The target was a sigma-70 family RNA polymerase sigma factor from Ilumatobacter, possibly a single domain of it.

Target sequence: MSGNGQLTLREAYEKWADELVRFATVLVGPGDAADVVADAFVGLLDDERSWGDVDRPRSYLFGVVANRSKMRHRAVGRRRRREERYERVTAPMGGSREPVVVDAHRLLDGLSQQQRAVVYLAYWEDWTAADIATHLGVSDGTVRKQLARARAALREELS

Starting binder sequence: MVEELAKEYAEMIKEIIEESEKAENKKEYLESALEELEEYLKEIRHELKEELKKASGDDKEEILKALVLLMVMFIQVDDMKDGVKKMDD

Folding the sequences together gives this model.
């Protein structure tokens, strides 16, 4: 069984765009996620030769989206956006009826973008550290370190 | 959905901690109980991901919030498992 020999980029978009947008939302927020995914696919069209022999096309696309999210984050980081923060300031219920849900968004904002990618792939997608490392283009040690840092950050947020 | 999941999880954690204090071997109890909790959370994750495929509109948003909560729970369980592994005895 070859990788994606039968699957075109258009078919892959139709099949996985929603999942990829959900992933991108965790990395860059809901306002930018669709653009990140669209940019990822535009970039693949410019290098479609590489797409033709991808072994695990779904996993590959998650890696592409993560890389595009890093590129967008660096560009946006120079302009800093603060609009979403004020909504948390106006939520008066510390220790609310749903504290974990409210704090989950705060937790994600407290993690680096790479940490959010690693956490999502590990716990939402149930990937092994080796698979995360392969498709994000980092070492196994880096993945384990980022998971440990995310756990430490959660421990402080929930304590 | 989200609130119920959070309450159920908190009760399970509380019970695990309370029973661990009564256990003859606290480390062995915690190791076993946390593995069972993790398997339970994996079953919930599977079910939510299957429901997400069928959902639209506001129902989809509810399921996504539950999956974010579940992700946080997995992180916490793994952190507890690491802490238990470092216990002497």
């Amino acid at each position: 069984m070859s990788g994606n020999g039968q699957l075109t980029l258009r078919e892959a978009y139709e099949k996985w765009a929603d999942e990829l947008v959900r992933f991108a939302t965790v990395l860059v927020g809901p306002g930018d996620a669709a653009d990140v995914v669209a940019d990822a696919f535009v970039g693949l069209l410019d290098d479609e030769r590489s797409w033709g022999d991808v072994d695990r096309p779904r996993s590959y696309l998650f890696g592409v989206v993560a890389n595009r999210s890093k590129m967008r984050h660096r560009a946006v980081g120079r302009r800093r956006r603060r609009e979403e923060r004020y909504e948390r300031v106006t939520a008066p219920m510390g220790g609310s009826r749903e504290p974990v849900v409210v704090d989950a968004h705060r937790l994600l904002d407290g993690l680096s973008q790479q940490q959010r990618a690693v956490v999502y792939l590990a716990y939402w997608e149930d990937w092994t550290a080796a698979d995360i490392a392969t498709h994000l283009g980092v070492s196994d040690g880096t993945v384990r370190k980022q998971l440990a840092r995310a756990r430490a950050a959660l421990r402080e947020e929930l304590s | 959905m989200v609130e119920e999941l959070a309450k159920e999880y908190a009760e399970m954690i509380k019970e695990i901690i309370e029973e661990s204090e009564k256990a003859e071997n606290k480390k062995e109890y915690l190791e076993s109980a946390l593995e069972e909790l993790e398997e339970y959370l994996k079953e919930i994750r599977h079910e939510l991901k299957e429901e997400l495929k069928k959902a639209s509109g506001d129902d989809k948003e509810e399921i996504l919030k539950a999956l974010v909560l579940l992700m946080v729970m997995f992180i916490q369980v793994d952190d507890m498992k690491d802490g238990v592994k470092k216990m002497d005895d």

All structures were predictions, and every effect on binding was computed from them rather than measured.

The first mutant had asparagine in place of Leu52, in the binder's second helix, and the predicted effect was negative. Both side chains only grazed the target's Arg22, but the binder shifted. Its Leu64 lost contact with the target's Arg22 and Trp124, while its Arg45, Leu48 and Leu67 picked up contacts in that area. Leucine may have helped hold the helices in position, and the starting design remained the incumbent.

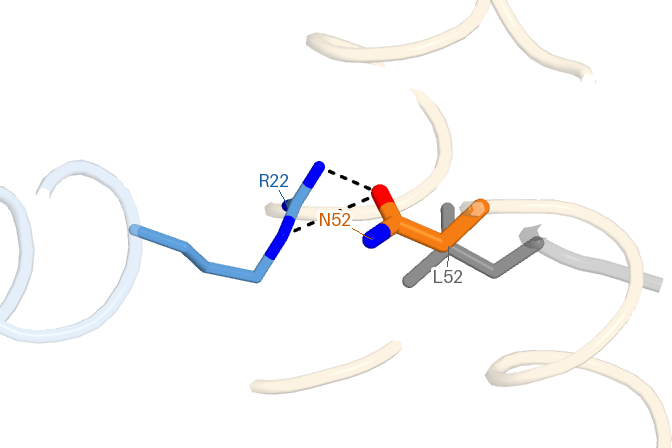
Asparagine in place of Leu52 near the target's Arg22, with the old side chain gray, the new one orange and target residues blue. In every panel, a dashed line is a polar contact in that particular model; the text goes by what most predictions agree on, which may be fewer bonds.

Glutamate in place of Met71, in the binder's third helix, had a strongly negative predicted effect. Methionine had rested against the target's Val119, Tyr120 and Trp124, whereas the mutant could not be placed reliably. Burying a charge among these hydrophobic side chains probably cost hydration with nothing to repay it. Met71 stayed.

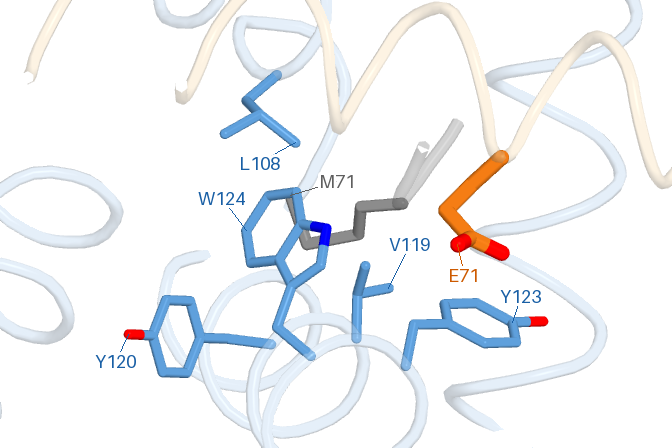
Glutamate in place of Met71, with the target's Val119, Tyr120, Tyr123 and Trp124.

With histidine in place of Lys49, in the second helix, the predicted effect was positive. Lysine had made a hydrogen bond to the backbone of the target's Trp124. Histidine preserved that bond and also packed against the tryptophan, so its flat ring seemed to serve both purposes. The binder's Arg45 and Met71 also gained contact with the target's Tyr123. This mutant became the incumbent.

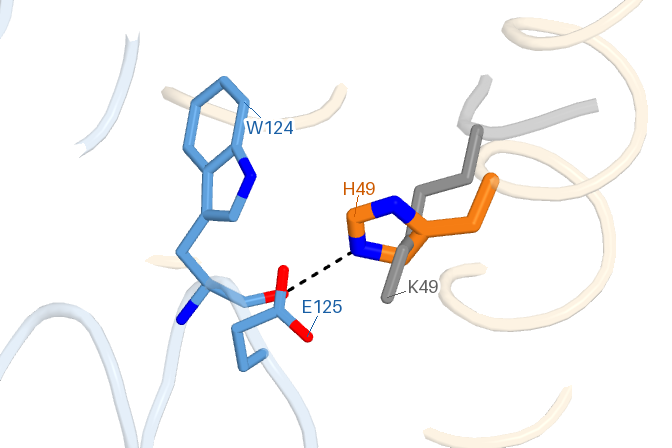
Histidine in place of Lys49, beside the target's Trp124 and Glu125.

Leucine in place of Phe74, in the third helix, gave a positive predicted effect. Both residues lay against the target's Tyr123, so the contacts did not explain the gain, though an aromatic ring was evidently unnecessary here. Leu74 was carried forward.

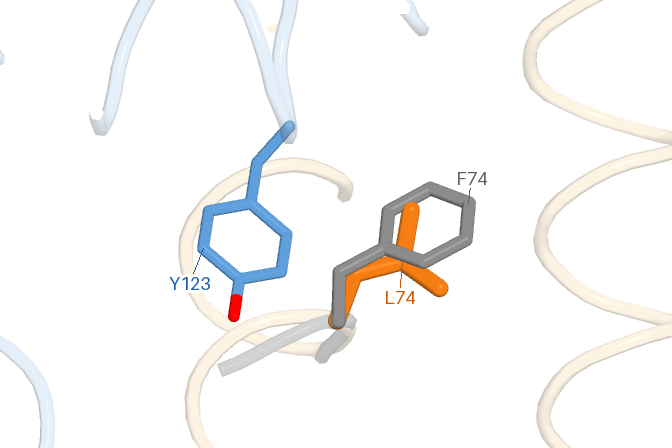
Leucine in place of Phe74, next to the target's Tyr123.

The next mutant carried tyrosine in place of Asp79, farther along that helix, and the predicted effect was sharply negative. Aspartate had touched the target's Arg151 and Arg155, forming a salt bridge with the latter. Tyrosine merely leaned on Arg155, and the binder's neighboring Asp78 lost its own salt bridge to Arg151. This basic patch appeared to favor a negative charge, and the incumbent stood.

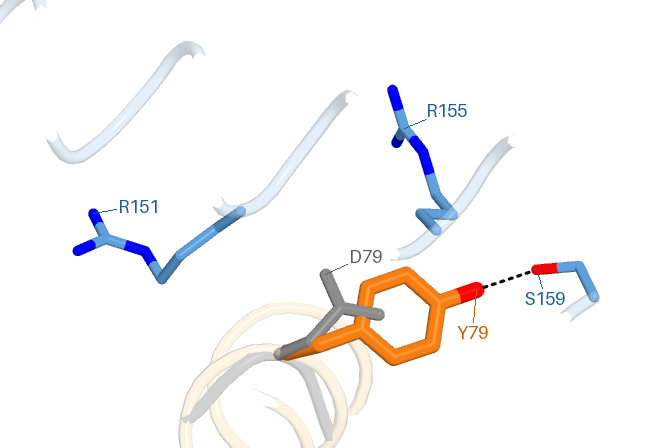
Tyrosine in place of Asp79, with the old binder overlaid on the new pose and the target's Arg151, Arg155 and Ser159 shown.

For lysine in place of Arg45, in the second helix, the predicted effect was about neutral. Like arginine, lysine formed a salt bridge with the target's Asp126, hydrogen-bonded to the backbone of Tyr123 and packed against both. Elsewhere, the binder's Val68 gained contact with the target's Val100. Either long, positive side chain apparently served, and the incumbent kept its arginine.

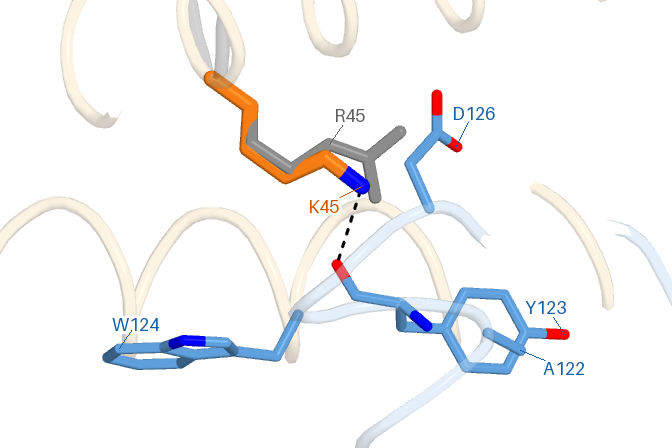
Lysine in place of Arg45, among the target's Ala122, Tyr123, Trp124 and Asp126.

A negative predicted effect followed from asparagine in place of Leu64, in the third helix. Leucine had fitted against the target's Arg22 and Trp124, but asparagine hardly reached either, and the salt bridge from the binder's Asp78 to the target's Arg151 also disappeared. A polar amide was probably a poor substitute for hydrophobic cover over the tryptophan. The change was dropped.

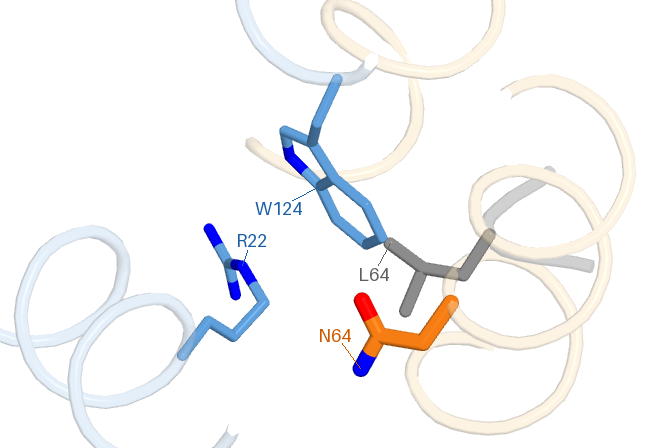
Asparagine in place of Leu64, with the target's Arg22 and Trp124.

Valine in place of Ile75, also in the third helix, had a negative predicted effect. It touched the same target residues as isoleucine: Val119, Tyr123, Arg151 and Leu154. However, the binder's Met71 traded contact with the target's Tyr123 for Tyr120, and Asp78 lost its salt bridge. One carbon smaller, valine may have filled this pocket less completely. The incumbent held.

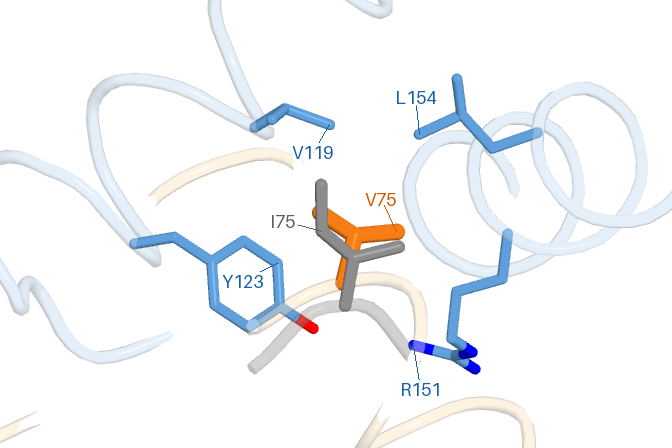
Valine in place of Ile75, surrounded by the target's Val119, Tyr123, Arg151 and Leu154.

When the mutant had aspartate in place of Ile75, the predicted effect was strongly negative. The snug packing of isoleucine gave way to a complex with no dependable arrangement. Despite the target's nearby Arg151, the pocket was probably too hydrophobic for a short, charged side chain, and the change was discarded.

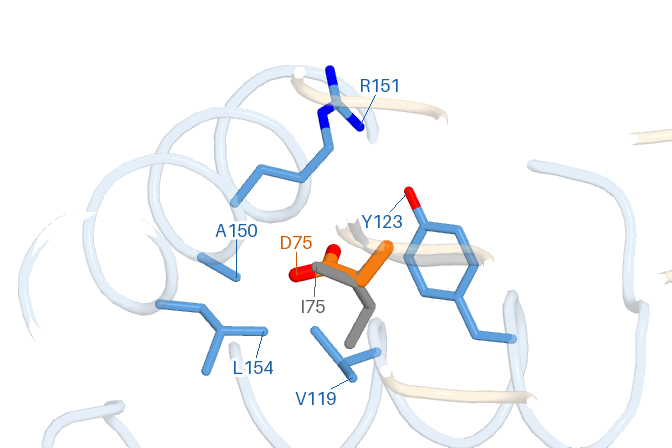
Aspartate in place of Ile75, laid onto the earlier design's pose, with the target's Val119, Tyr123, Arg151 and Leu154.

One mutant combined glutamate in place of Ala6, leucine in place of Ile75 and glutamate in place of Asp82, for a positive predicted effect. Position 6, in the first helix, had no lasting target contact before or after. Leucine kept all of isoleucine's partners. Glu82 only brushed the target's Arg151, with which Asp82 had formed a salt bridge, while the binder's Val68 gained contact with the target's Val100. Leucine's different branching may have suited the pocket, but no change could be credited alone. All three entered the incumbent.

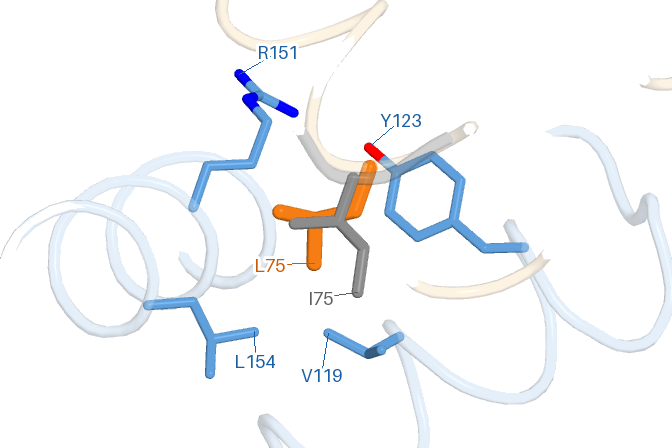
Leucine in place of Ile75, with the target's Val119, Tyr123, Arg151 and Leu154.

Tyrosine in place of Asp79, tested on this new incumbent, produced a large negative predicted effect. The ring settled against the target's Leu154, Arg155 and Leu158, giving up the Arg155 salt bridge and the contact with Arg151. The binder shifted, bringing its Tyr9 and Ile13 against the target's Val101 and Val100, respectively. Its Arg45 lost a hydrogen bond to the backbone of the target's Ala122 and its packing on Tyr123, and His49 bonded to Trp124 elsewhere than the backbone. The added hydrophobic contact apparently did not cover these losses, so Asp79 remained.

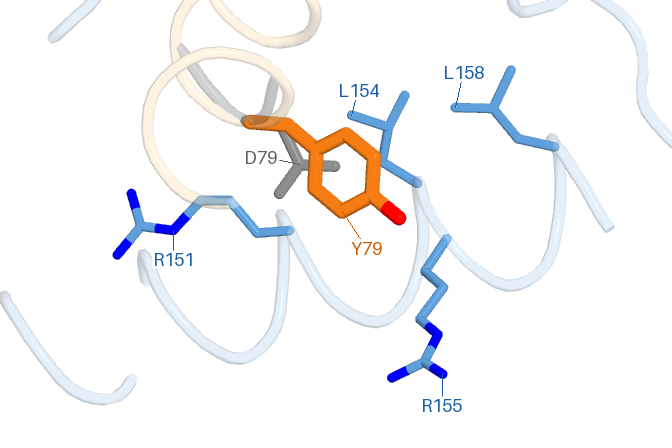
Tyrosine in place of Asp79, with the old binder overlaid on the new pose and the target's Arg151, Leu154, Arg155 and Leu158 shown.

Together, methionine in place of His49, tyrosine in place of Glu61 and leucine in place of Asp78 had a strongly negative predicted effect. No trustworthy pose emerged. His49 had bonded to and packed against the target's Trp124, and Glu61 had just grazed Val100. Asp78 had supplied packing and a hydrogen bond to Tyr123, plus the salt bridge to Arg151. Neither methionine nor leucine could reproduce those polar bonds, a plausible cause, although the changes were not separated. None was kept.

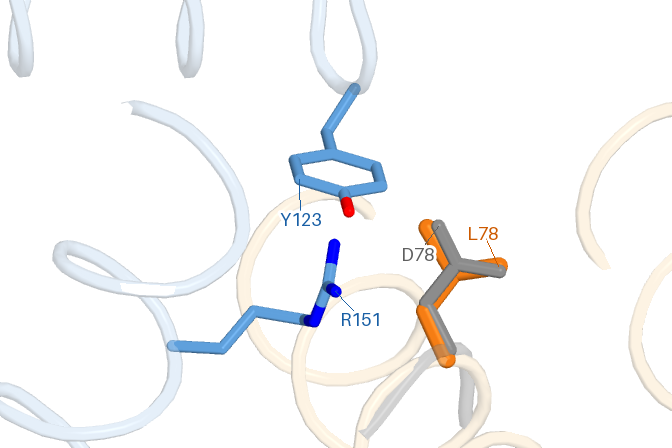
Leucine in place of Asp78, laid onto the earlier design's pose, with the target's Tyr123 and Arg151.

The predicted effect of serine in place of Ala10 was essentially nil. Neither residue made consistent contact with the target from this spot in the first helix, which probably explained the indifference. The incumbent was unchanged.

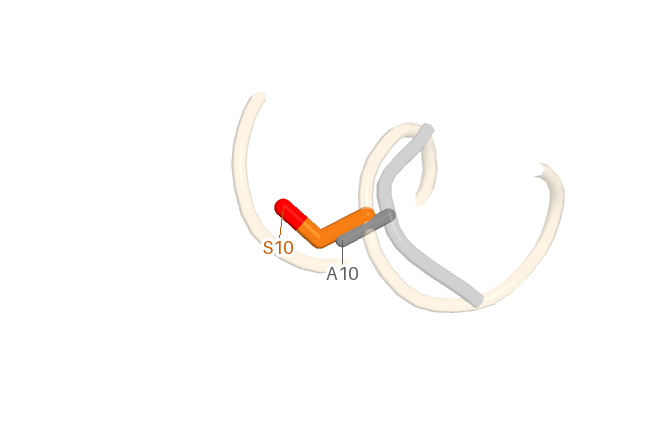
Serine in place of Ala10, with no target residue close enough to be drawn.

Another mutant had glutamate in place of Asp59, tyrosine in place of Asp79 and alanine in place of Val84, and its predicted effect was negative. Positions 59 and 84, both in the third helix, stayed clear of steady target contact. Tyr79 again exchanged a salt bridge for packing on the target's Leu154, Arg155 and Leu158, and the first helix again met the target as the binder shifted. The binder's Lys42 lost its salt bridge to the target's Asp126, and Arg45 lost its contacts with Ala122 and the side of Tyr123. Given its showing alone, tyrosine was the likeliest cause. The incumbent stood.

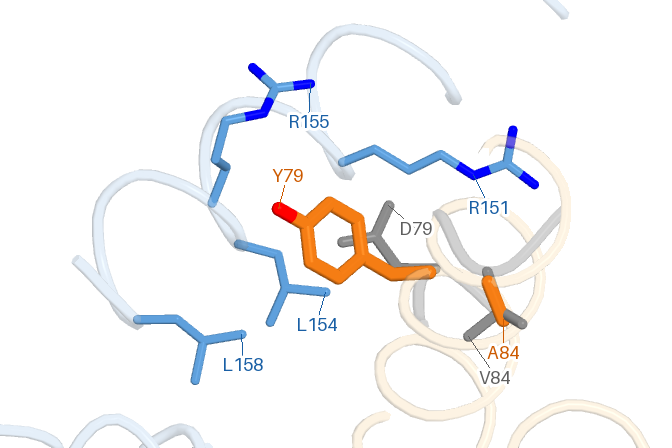
Tyrosine in place of Asp79 and alanine in place of Val84, with the old binder overlaid on the new pose and the target's Arg151, Leu154, Arg155 and Leu158 shown.

With tyrosine in place of each of Leu67, Val68 and Glu82, all in the third helix, the predicted effect was heavily negative. Leu67 had packed against the target's Trp124, and Val68 against Val100, Ala104 and Trp124, while Glu82 had scarcely touched Arg151. The mutant found no convincing pose. Adjacent bulky rings may have crowded a surface suited to compact side chains, though the blame could not be divided. These changes were set aside.

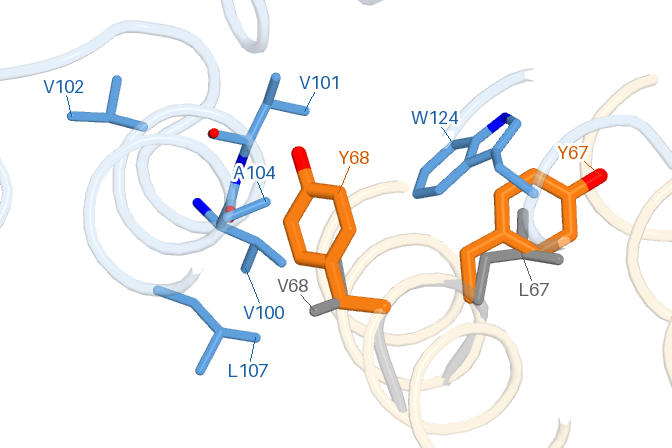
Tyrosines in place of Leu67 and Val68, laid onto the earlier design's pose, near the target's Val100, Ala104, Leu107 and Trp124.

The best design was the surviving incumbent, carrying Glu6, His49, Leu74, Leu75 and Glu82. Its interface was predicted with confidence, and its computed binding was far better than that of the starting design.

Final binder sequence: MVEELEKEYAEMIKEIIEESEKAENKKEYLESALEELEEYLKEIRHELHEELKKASGDDKEEILKALVLLMVMLLQVDDMKEGVKKMDD

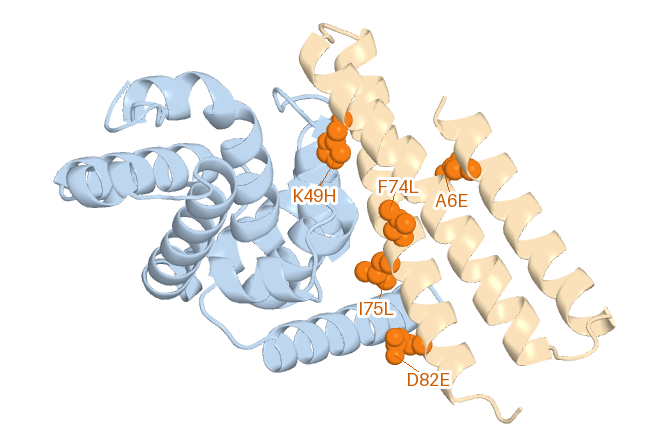
The whole final complex, with the target pale blue, the binder pale orange and side chains that differ from the start as orange spheres.

The predictions favored a hydrophobic stripe on the binder's third helix, made of Leu64, Leu67, Val68, Met71, Leu74 and Leu75, laid over the target's Val100, Ala104, Val119, Tyr123, Trp124 and Leu154. Leucine outdid phenylalanine at 74, and position 75 preferred a hydrophobic residue larger than valine. Around this stripe, the models favored complementary polar groups: arginine or lysine at 45, alongside Lys42, facing the target's Asp126; histidine at 49 against Trp124; and aspartates at 78 and 79 facing Arg151 and Arg155. They disfavored acids at binder positions 71 and 75, asparagine at 52 or 64, and tyrosine at 79. Bulky rings at 67 and 68 and the removal of polar groups at 49 and 78 also looked risky, though those changes were tested only in combinations.